Biochemist: The target is a nucleotide modification associated domain-containing protein from a prokaryotic dsDNA virus: MKHDHMIELMSDIMTEIMDTHRKGQKEYAMDEDNVFANFERIAEQTGFDKKMILWIYFMKHVDGIASYLRGHQSQREDVRGRLTDAMVYLSILWGMIDSEDMKYPNKSKYYYNRLKGETSNGIRETR

The starting design is a 64-residue minibinder: MDFFFFFYYSSQKNYVRKIFRSQSTSDEKIKKALKRFIDFYKSEGYEDSDFFKALEELYKELLQ

Predicted structure:
């Protein structure tokens, strides 16, 4: 696959992530504007950190992807569906981290620089 | 079952213990949380998941 083809594919993947997240928001949190509501409710009930709650739910998709890579085919869904769901969870986790960093913006140079439109130091330089 | 499959499953068992022990020192709180996640995985049809089996194994250990 050529680099330009991969860039076009990444654009399509981002559309798929956004569409999948919108559908989930309408079905499970239609009357709530809080994206974290389900994770926060479970965090309150368990005493666990909401980022860890999200991680535990995310792990079901990791297992599905690993099963595909070992040669098993899911009768339930295509592996790209699990890939999309995994990326939606990771996007929400990024949002949780940003939300926490908003309390202390001077202590998170990554968050502060990204809000200003500057390049994030140290995350993308190893590519 | 090949070597790669066994290694992945063993890693999940240790990982689940670390996750839950990092969140609470109370065995009762951990058991309640495990039951919730086990029931969620079941409701989604994920009983064949290695992570689910590790959740069940930790739950059984804490029940005795």
């Amino acid at each position: 696959m050529k680099h330009d083809h991969m860039i076009e594919l990444m654009s399509d993947i981002m559309t798929e992530i956004m569409d999948t997240h919108r559908k989930g928001q309408k079905e499970y949190a239609m009357d709530e504007d809080n994206v974290f509501a389900n994770f926060e409710r479970i965090a309150e009930q368990t005493g666990f950190d909401k980022k860890m709650i999200l991680w535990i739910y995310f792990m079901k998709h990791v297992d599905g992807i690993a099963s595909y890579l070992r040669g098993h085919q899911s009768q339930r869904e295509d592996v790209r569906g699990r890939l999309t769901d995994a990326m939606v969870y990771l996007s929400i986790l990024w949002g949780m981290i940003d939300s926490e960093d908003m309390k202390y913006p001077n202590k998170s140079k990554y968050y502060y620089n990204r809000l200003k439109g500057e390049t994030s130091n140290g995350i993308r330089e190893t590519r | 079952m090949d070597f790669f499959f066994f290694f992945y499953y063993s890693s999940q068992k240790n990982y689940v213990r670390k996750i839950f022990r990092s969140q609470s020192t109370s065995d009762e709180k951990i058991k309640k949380a495990l039951k919730r996640f086990i029931d969620f995985y079941k409701s989604e049809g994920y009983e064949d998941s290695d992570f689910f089996k590790a959740l069940e194994e930790l739950y059984k250990e804490l029940l005795q």

Where do they meet?

Structural biologist: On a mostly helical surface of the target. Its F48, M52, I53, W55, I56, Y57 and M59 offer hydrophobic and aromatic side chains, while Q45, K60, D63, R70 and R82 offer polar or charged groups. The binder brings three helices and their connecting loops. All structures and binding changes here are calculated, with nothing measured. Each variant is compared with the template, the best design so far.

Biochemist: What happens with F4->L and R36->I together in the binder?

Structural biologist: Computed binding goes up, and this becomes the template. Position 4, in helix 1, has no lasting hold on the target either way. In helix 2, R36 lies against target I42 and hydrogen-bonds to Q45; isoleucine keeps only the I42 contact. A nonpolar neighbour may suit I42, but neither replacement can be credited separately.

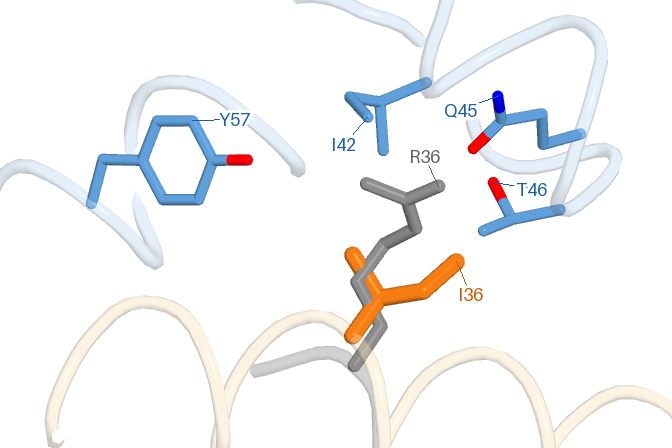
R36->I near target I42 and Q45, with the old side chain gray, the new one orange and target residues blue. Here and below, any dashes link polar atoms that lie close in one sampled model; some don't hold up in repeat predictions, and the text doesn't count them.

Biochemist: And Q23->R with S49->H?

Structural biologist: Computed binding goes down sharply. Both are loop positions. Q23 rests on target F48 and M52 and hydrogen-bonds to the D49 backbone, while S49 hydrogen-bonds to target D63. The variant cannot be placed reliably, so its contacts are unknown and either replacement could be responsible.

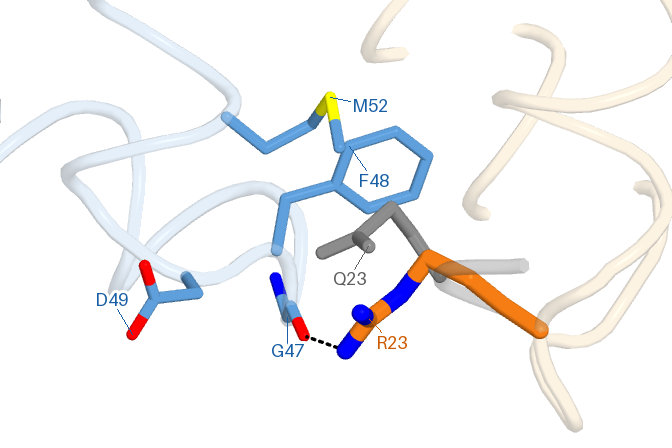
Q23->R near target F48, D49 and M52.

Biochemist: What does I36->M do?

Structural biologist: It leaves computed binding about level, so isoleucine stays. The longer, more flexible methionine keeps the contact with target I42 and also reaches Q45. This spot apparently accepts either nonpolar shape.

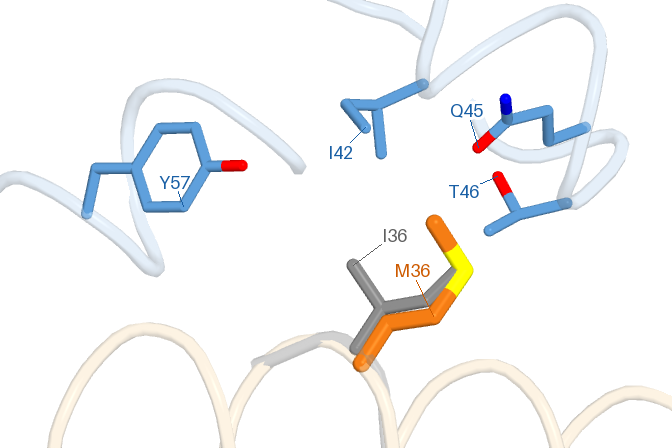
I36->M beside target I42 and Q45.

Biochemist: How about Q23->Y?

Structural biologist: Down goes computed binding, by a large margin. Tyrosine still meets target F48 and M52, but the hydrogen bond to the D49 backbone disappears. Binder I19 also leaves target I56, though binder Y8 picks up target A66. I infer that glutamine's slim shape and amide provide a fit the ring cannot reproduce.

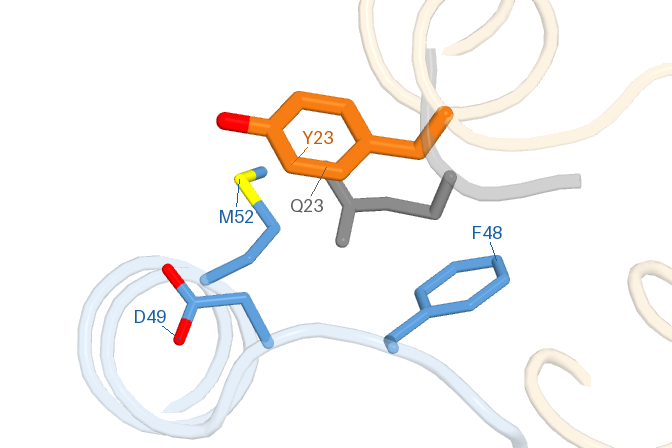
Q23->Y with target F48, D49 and M52.

Biochemist: What about Y15->F, in helix 1?

Structural biologist: Computed binding goes down. Phenylalanine still touches target W55, but without a hydroxyl it loses tyrosine's hydrogen bond to that residue. That bond probably matters, and a new contact between binder F5 and target R70 does not compensate.

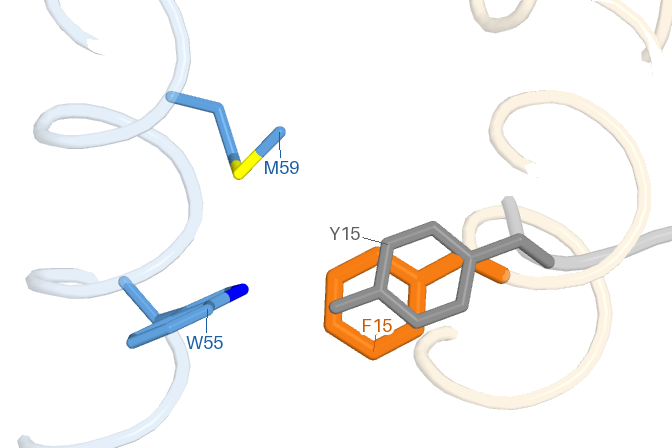
Y15->F beside target W55 and M59.

Biochemist: Suppose Y41->L comes with Y46->H.

Structural biologist: Then computed binding goes down steeply. Y41, in helix 2, hydrogen-bonds to the target backbone at I56 and K60, which leucine's side chain cannot do. Binder Y46, in the following loop, lies against target K60, R76 and R82. Both new residues retain only contact with K60. Either loss could hurt, and this pair cannot separate them.

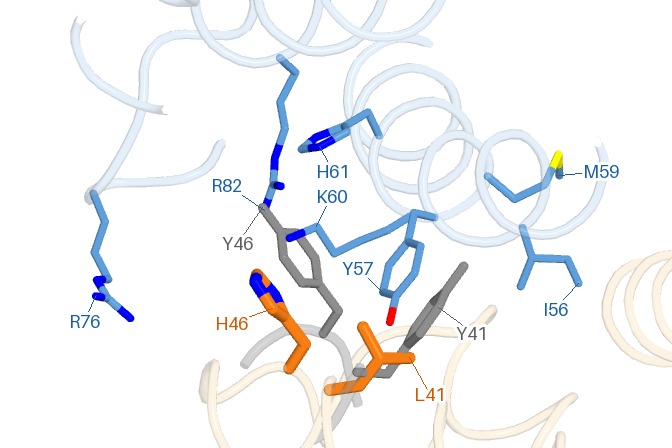
Y41->L and Y46->H near target I56, K60, R76 and R82.

Biochemist: What comes of I19->K?

Structural biologist: Computed binding goes down a long way. From helix 1, I19 nestles against target M52 and I56. No trustworthy arrangement emerges with lysine, but burying a charge among those hydrophobic side chains would plausibly be costly.

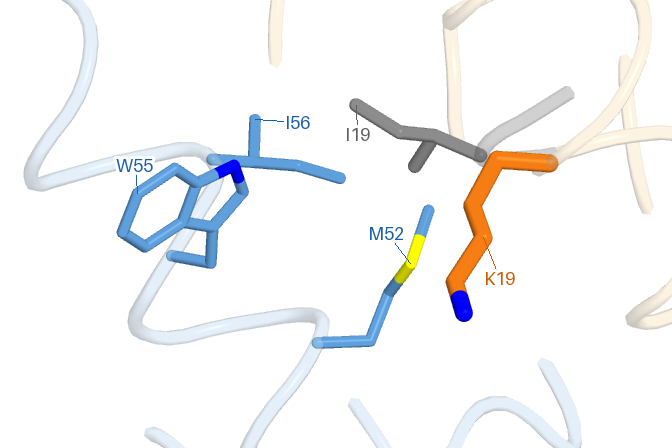
I19->K near target M52, W55 and I56.

Biochemist: And F40->H, in helix 2?

Structural biologist: With that, computed binding goes up, and the template takes on H40. Phenylalanine lies against target Y57 and K60. Histidine keeps the Y57 contact and hydrogen-bonds to K60. Its ring seems to serve both neighbours, offering a flat face to the tyrosine and an accepting nitrogen to the lysine.

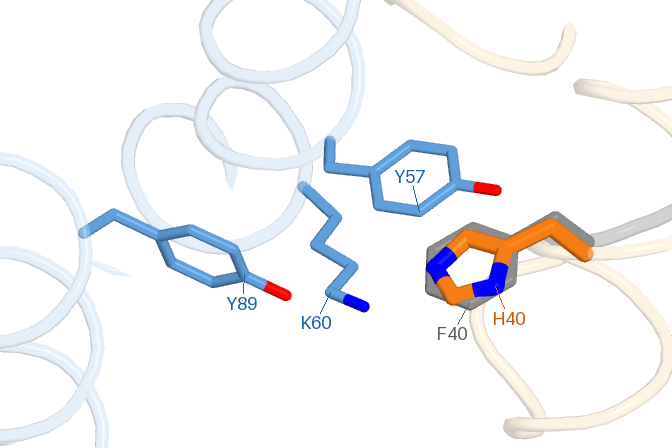
F40->H with target Y57, K60 and Y89.

Biochemist: How does A33->L fare?

Structural biologist: Computed binding goes down heavily. Both side chains reach from helix 2 to target T46 and F48, but their surroundings shift. Binder T25, K29 and I30 gain contacts there, while binder F20, Q23 and S49 lose contacts with target F48, M52 and D63, respectively. The extra bulk probably disturbs how the binder seats.

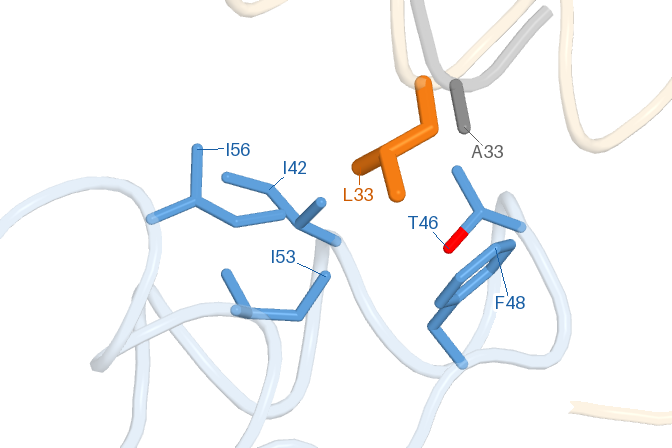
A33->L near target T46, F48 and I53.

Biochemist: What about F7->Y?

Structural biologist: Computed binding is essentially unchanged, and F7 stays. In helix 1, phenylalanine touches target A66, whereas tyrosine finds no consistent partner. That contact appears to contribute little.

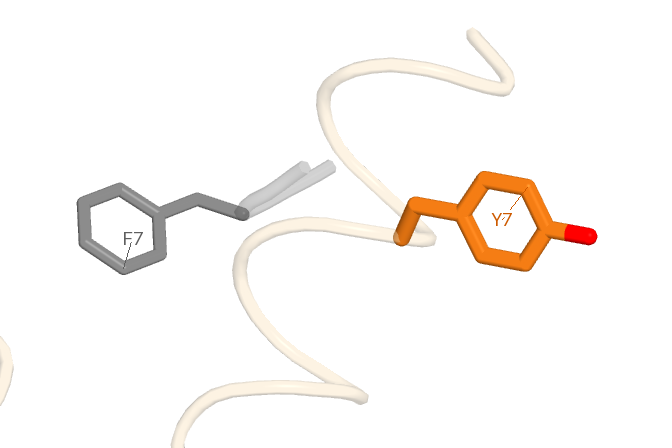
F7->Y with the old binder laid onto the new pose and no target residue close enough to draw.

Biochemist: And S24->A?

Structural biologist: Again computed binding holds steady, so the template keeps serine. Either residue in this loop only grazes target F48, suggesting that the hydroxyl is dispensable. Elsewhere, binder F37 gains contact with target I42, and binder Y46 loses its hydrogen bond to target R82.

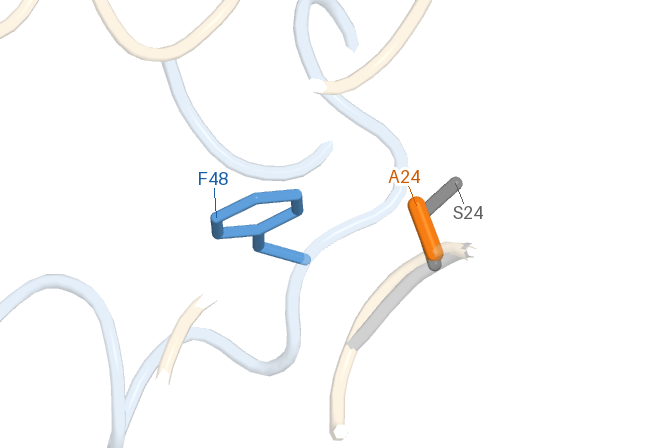
S24->A near target F48.

Biochemist: What does F51->I do in helix 3?

Structural biologist: Computed binding goes down substantially. F51 covers target I56 and M59 while its backbone hydrogen-bonds to D63. The variant's position on the target is too uncertain to read contacts from. Isoleucine is hydrophobic too, so my guess is that the ring's size and shape matter, possibly for the binder's own fold as well.

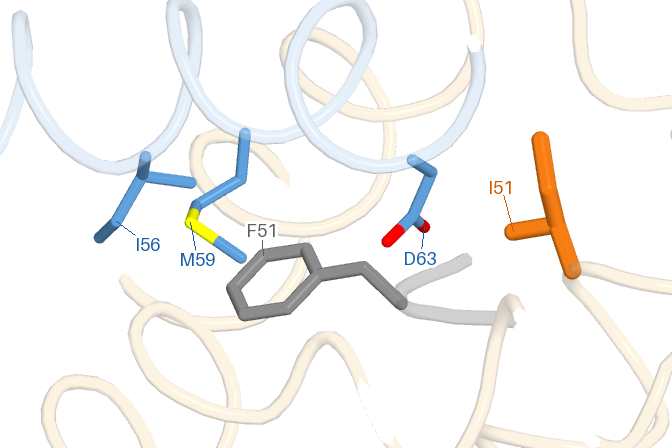
F51->I near target I56, M59 and D63, with the variant laid onto the earlier design's pose.

Biochemist: How about L4->K with Q23->V?

Structural biologist: For that pair, computed binding goes down a great deal. Position 4 still has no regular target partner. Valine keeps target F48 but loses M52 and the D49 backbone bond. Binder I19 also slips off target I56, and binder Y46 trades its hydrogen bond to target R82 for contact with H61. The echo of Q23->Y makes me suspect valine, though lysine may contribute.

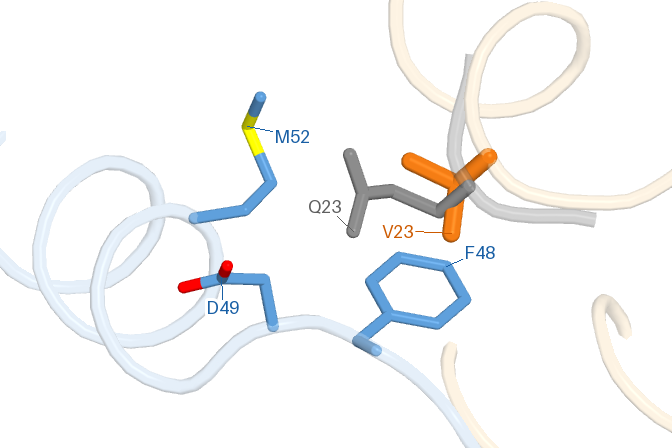
Q23->V with target F48, D49 and M52.

Biochemist: And Y15->I?

Structural biologist: Computed binding goes down. Isoleucine loses both the hydrogen bond to target W55 and the contact with M59, although binder F37 gains target I42. Together with Y15->F, this suggests that the position needs a hydroxyl held out far enough to reach W55.

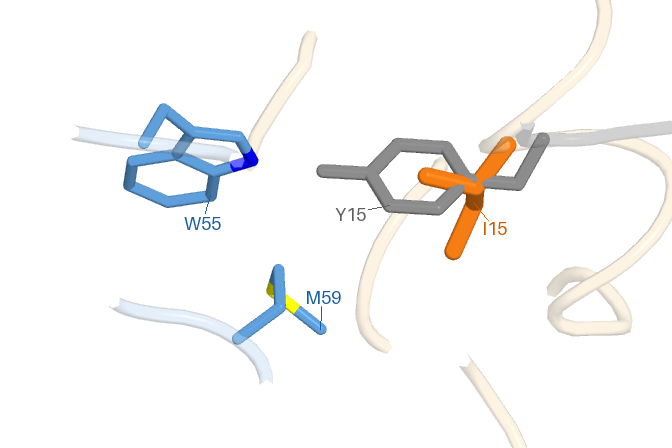
Y15->I near target W55 and M59.

Biochemist: What happens with F20->V, in helix 1?

Structural biologist: Computed binding goes up, making this the template. F20 lies against target F48 and I56, whereas valine merely brushes F48. However, binder T25 now meets target G47 and F48 and hydrogen-bonds to the T46 backbone. Removing the ring may let that loop settle closer, outweighing both the ring's contacts and a lost salt bridge between binder D50 and target R70.

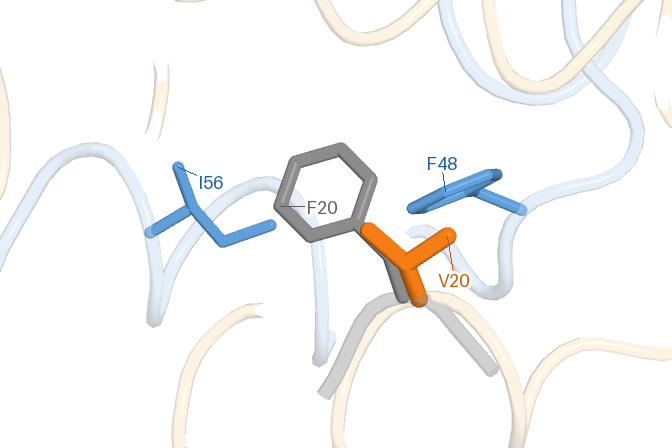
F20->V beside target F48 and I56.

Biochemist: What about D50->E, in helix 3?

Structural biologist: There is no real movement in computed binding, and D50 stays. The backbone hydrogen bond to target D63 persists. Glutamate forms a salt bridge with target R70 but also brings its negative charge near D63, so attraction and repulsion may cancel. Binder Y46 also gains contact with target R76.

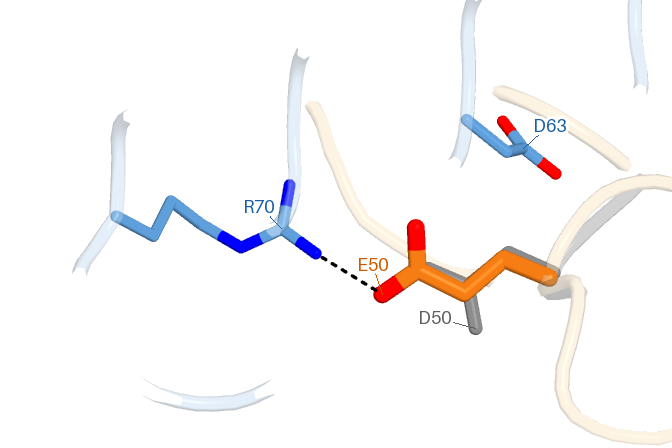
D50->E with target D63 and R70.

Biochemist: And A33->V?

Structural biologist: Computed binding goes down. Valine still meets target T46 and F48, and binder V20 sits more firmly on F48, but binder T25 loses its hold on target T46, G47 and F48. As with leucine, the likely problem is too much bulk where the proteins approach closely.

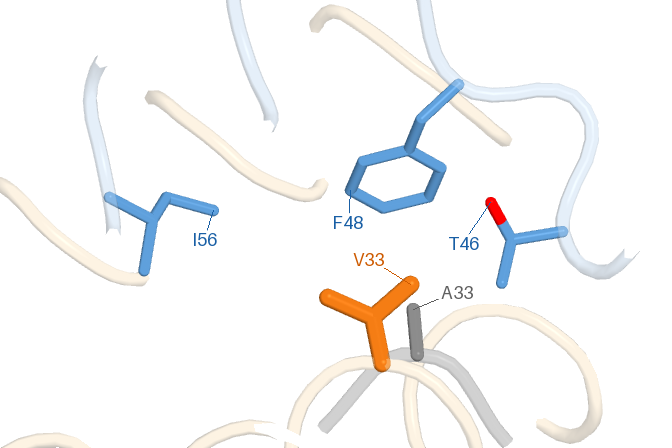
A33->V near target T46, F48 and I56.

Biochemist: What do T25->Q and K29->Q do together?

Structural biologist: Computed binding stays about the same, so neither is kept. Q25 gives up threonine's contacts, but in helix 2, Q29 hydrogen-bonds to the backbone of target T46, a residue K29 only leans against. Binder V20 and F37 also gain contact with target F48 and T46, respectively. The backbone bond seems able to come from either position.

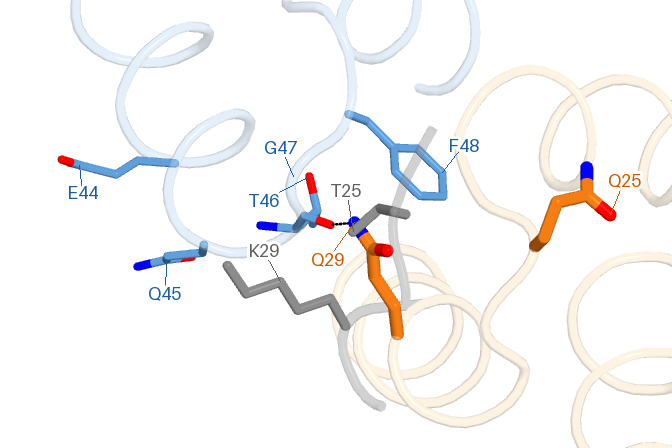
T25->Q and K29->Q near target T46, G47 and F48.

Biochemist: Which design comes out best overall?

Structural biologist: The template carrying F4->L, F20->V, R36->I and F40->H. Its computed binding is far above the starting design's, and its interface is predicted with confidence: MDFLFFFYYSSQKNYVRKIVRSQSTSDEKIKKALKIFIDHYKSEGYEDSDFFKALEELYKELLQ

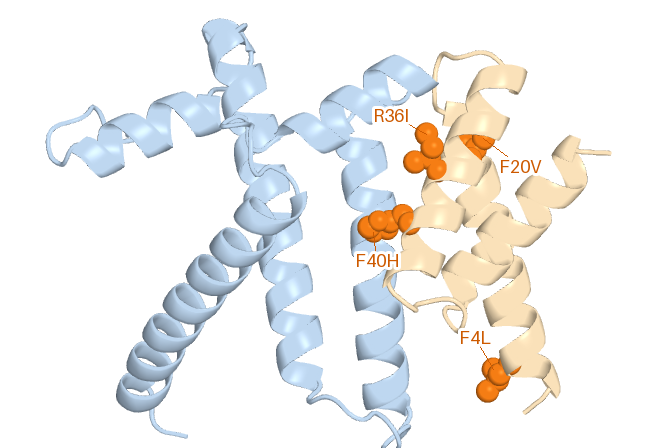
The final complex, with the target pale blue, the binder pale orange and side chains that differ from the start as orange spheres.

Biochemist: So what does this target want from a binder?

Structural biologist: The predictions favor hydrophobic cover for the target's F48, M52, I56 and M59, supplied by binder I19, F51 and F37, though F37 itself is untested. Around that, they favor well-placed polar groups: tyrosine at 15 for target W55, glutamine at 23 for the target's D49 backbone, and histidine at 40 for target Y57 and K60. Binder Y41 and Y46 are worth keeping near target K60, on evidence from their joint replacement. Binder S49 and the backbone at 50 and 51 hold target D63 in the model.

Near target T46 and F48, small side chains fare better: alanine at 33 and valine at 20, with a neighbouring polar residue bonding to the T46 backbone. Isoleucine and methionine serve equally at 36, and positions 7, 24 and 50 tolerate the modest replacements tried. The predictions argue against a charge at 19, extra bulk at 33, losing the hydroxyl at 15 or the ring at 51, and giving up glutamine at 23.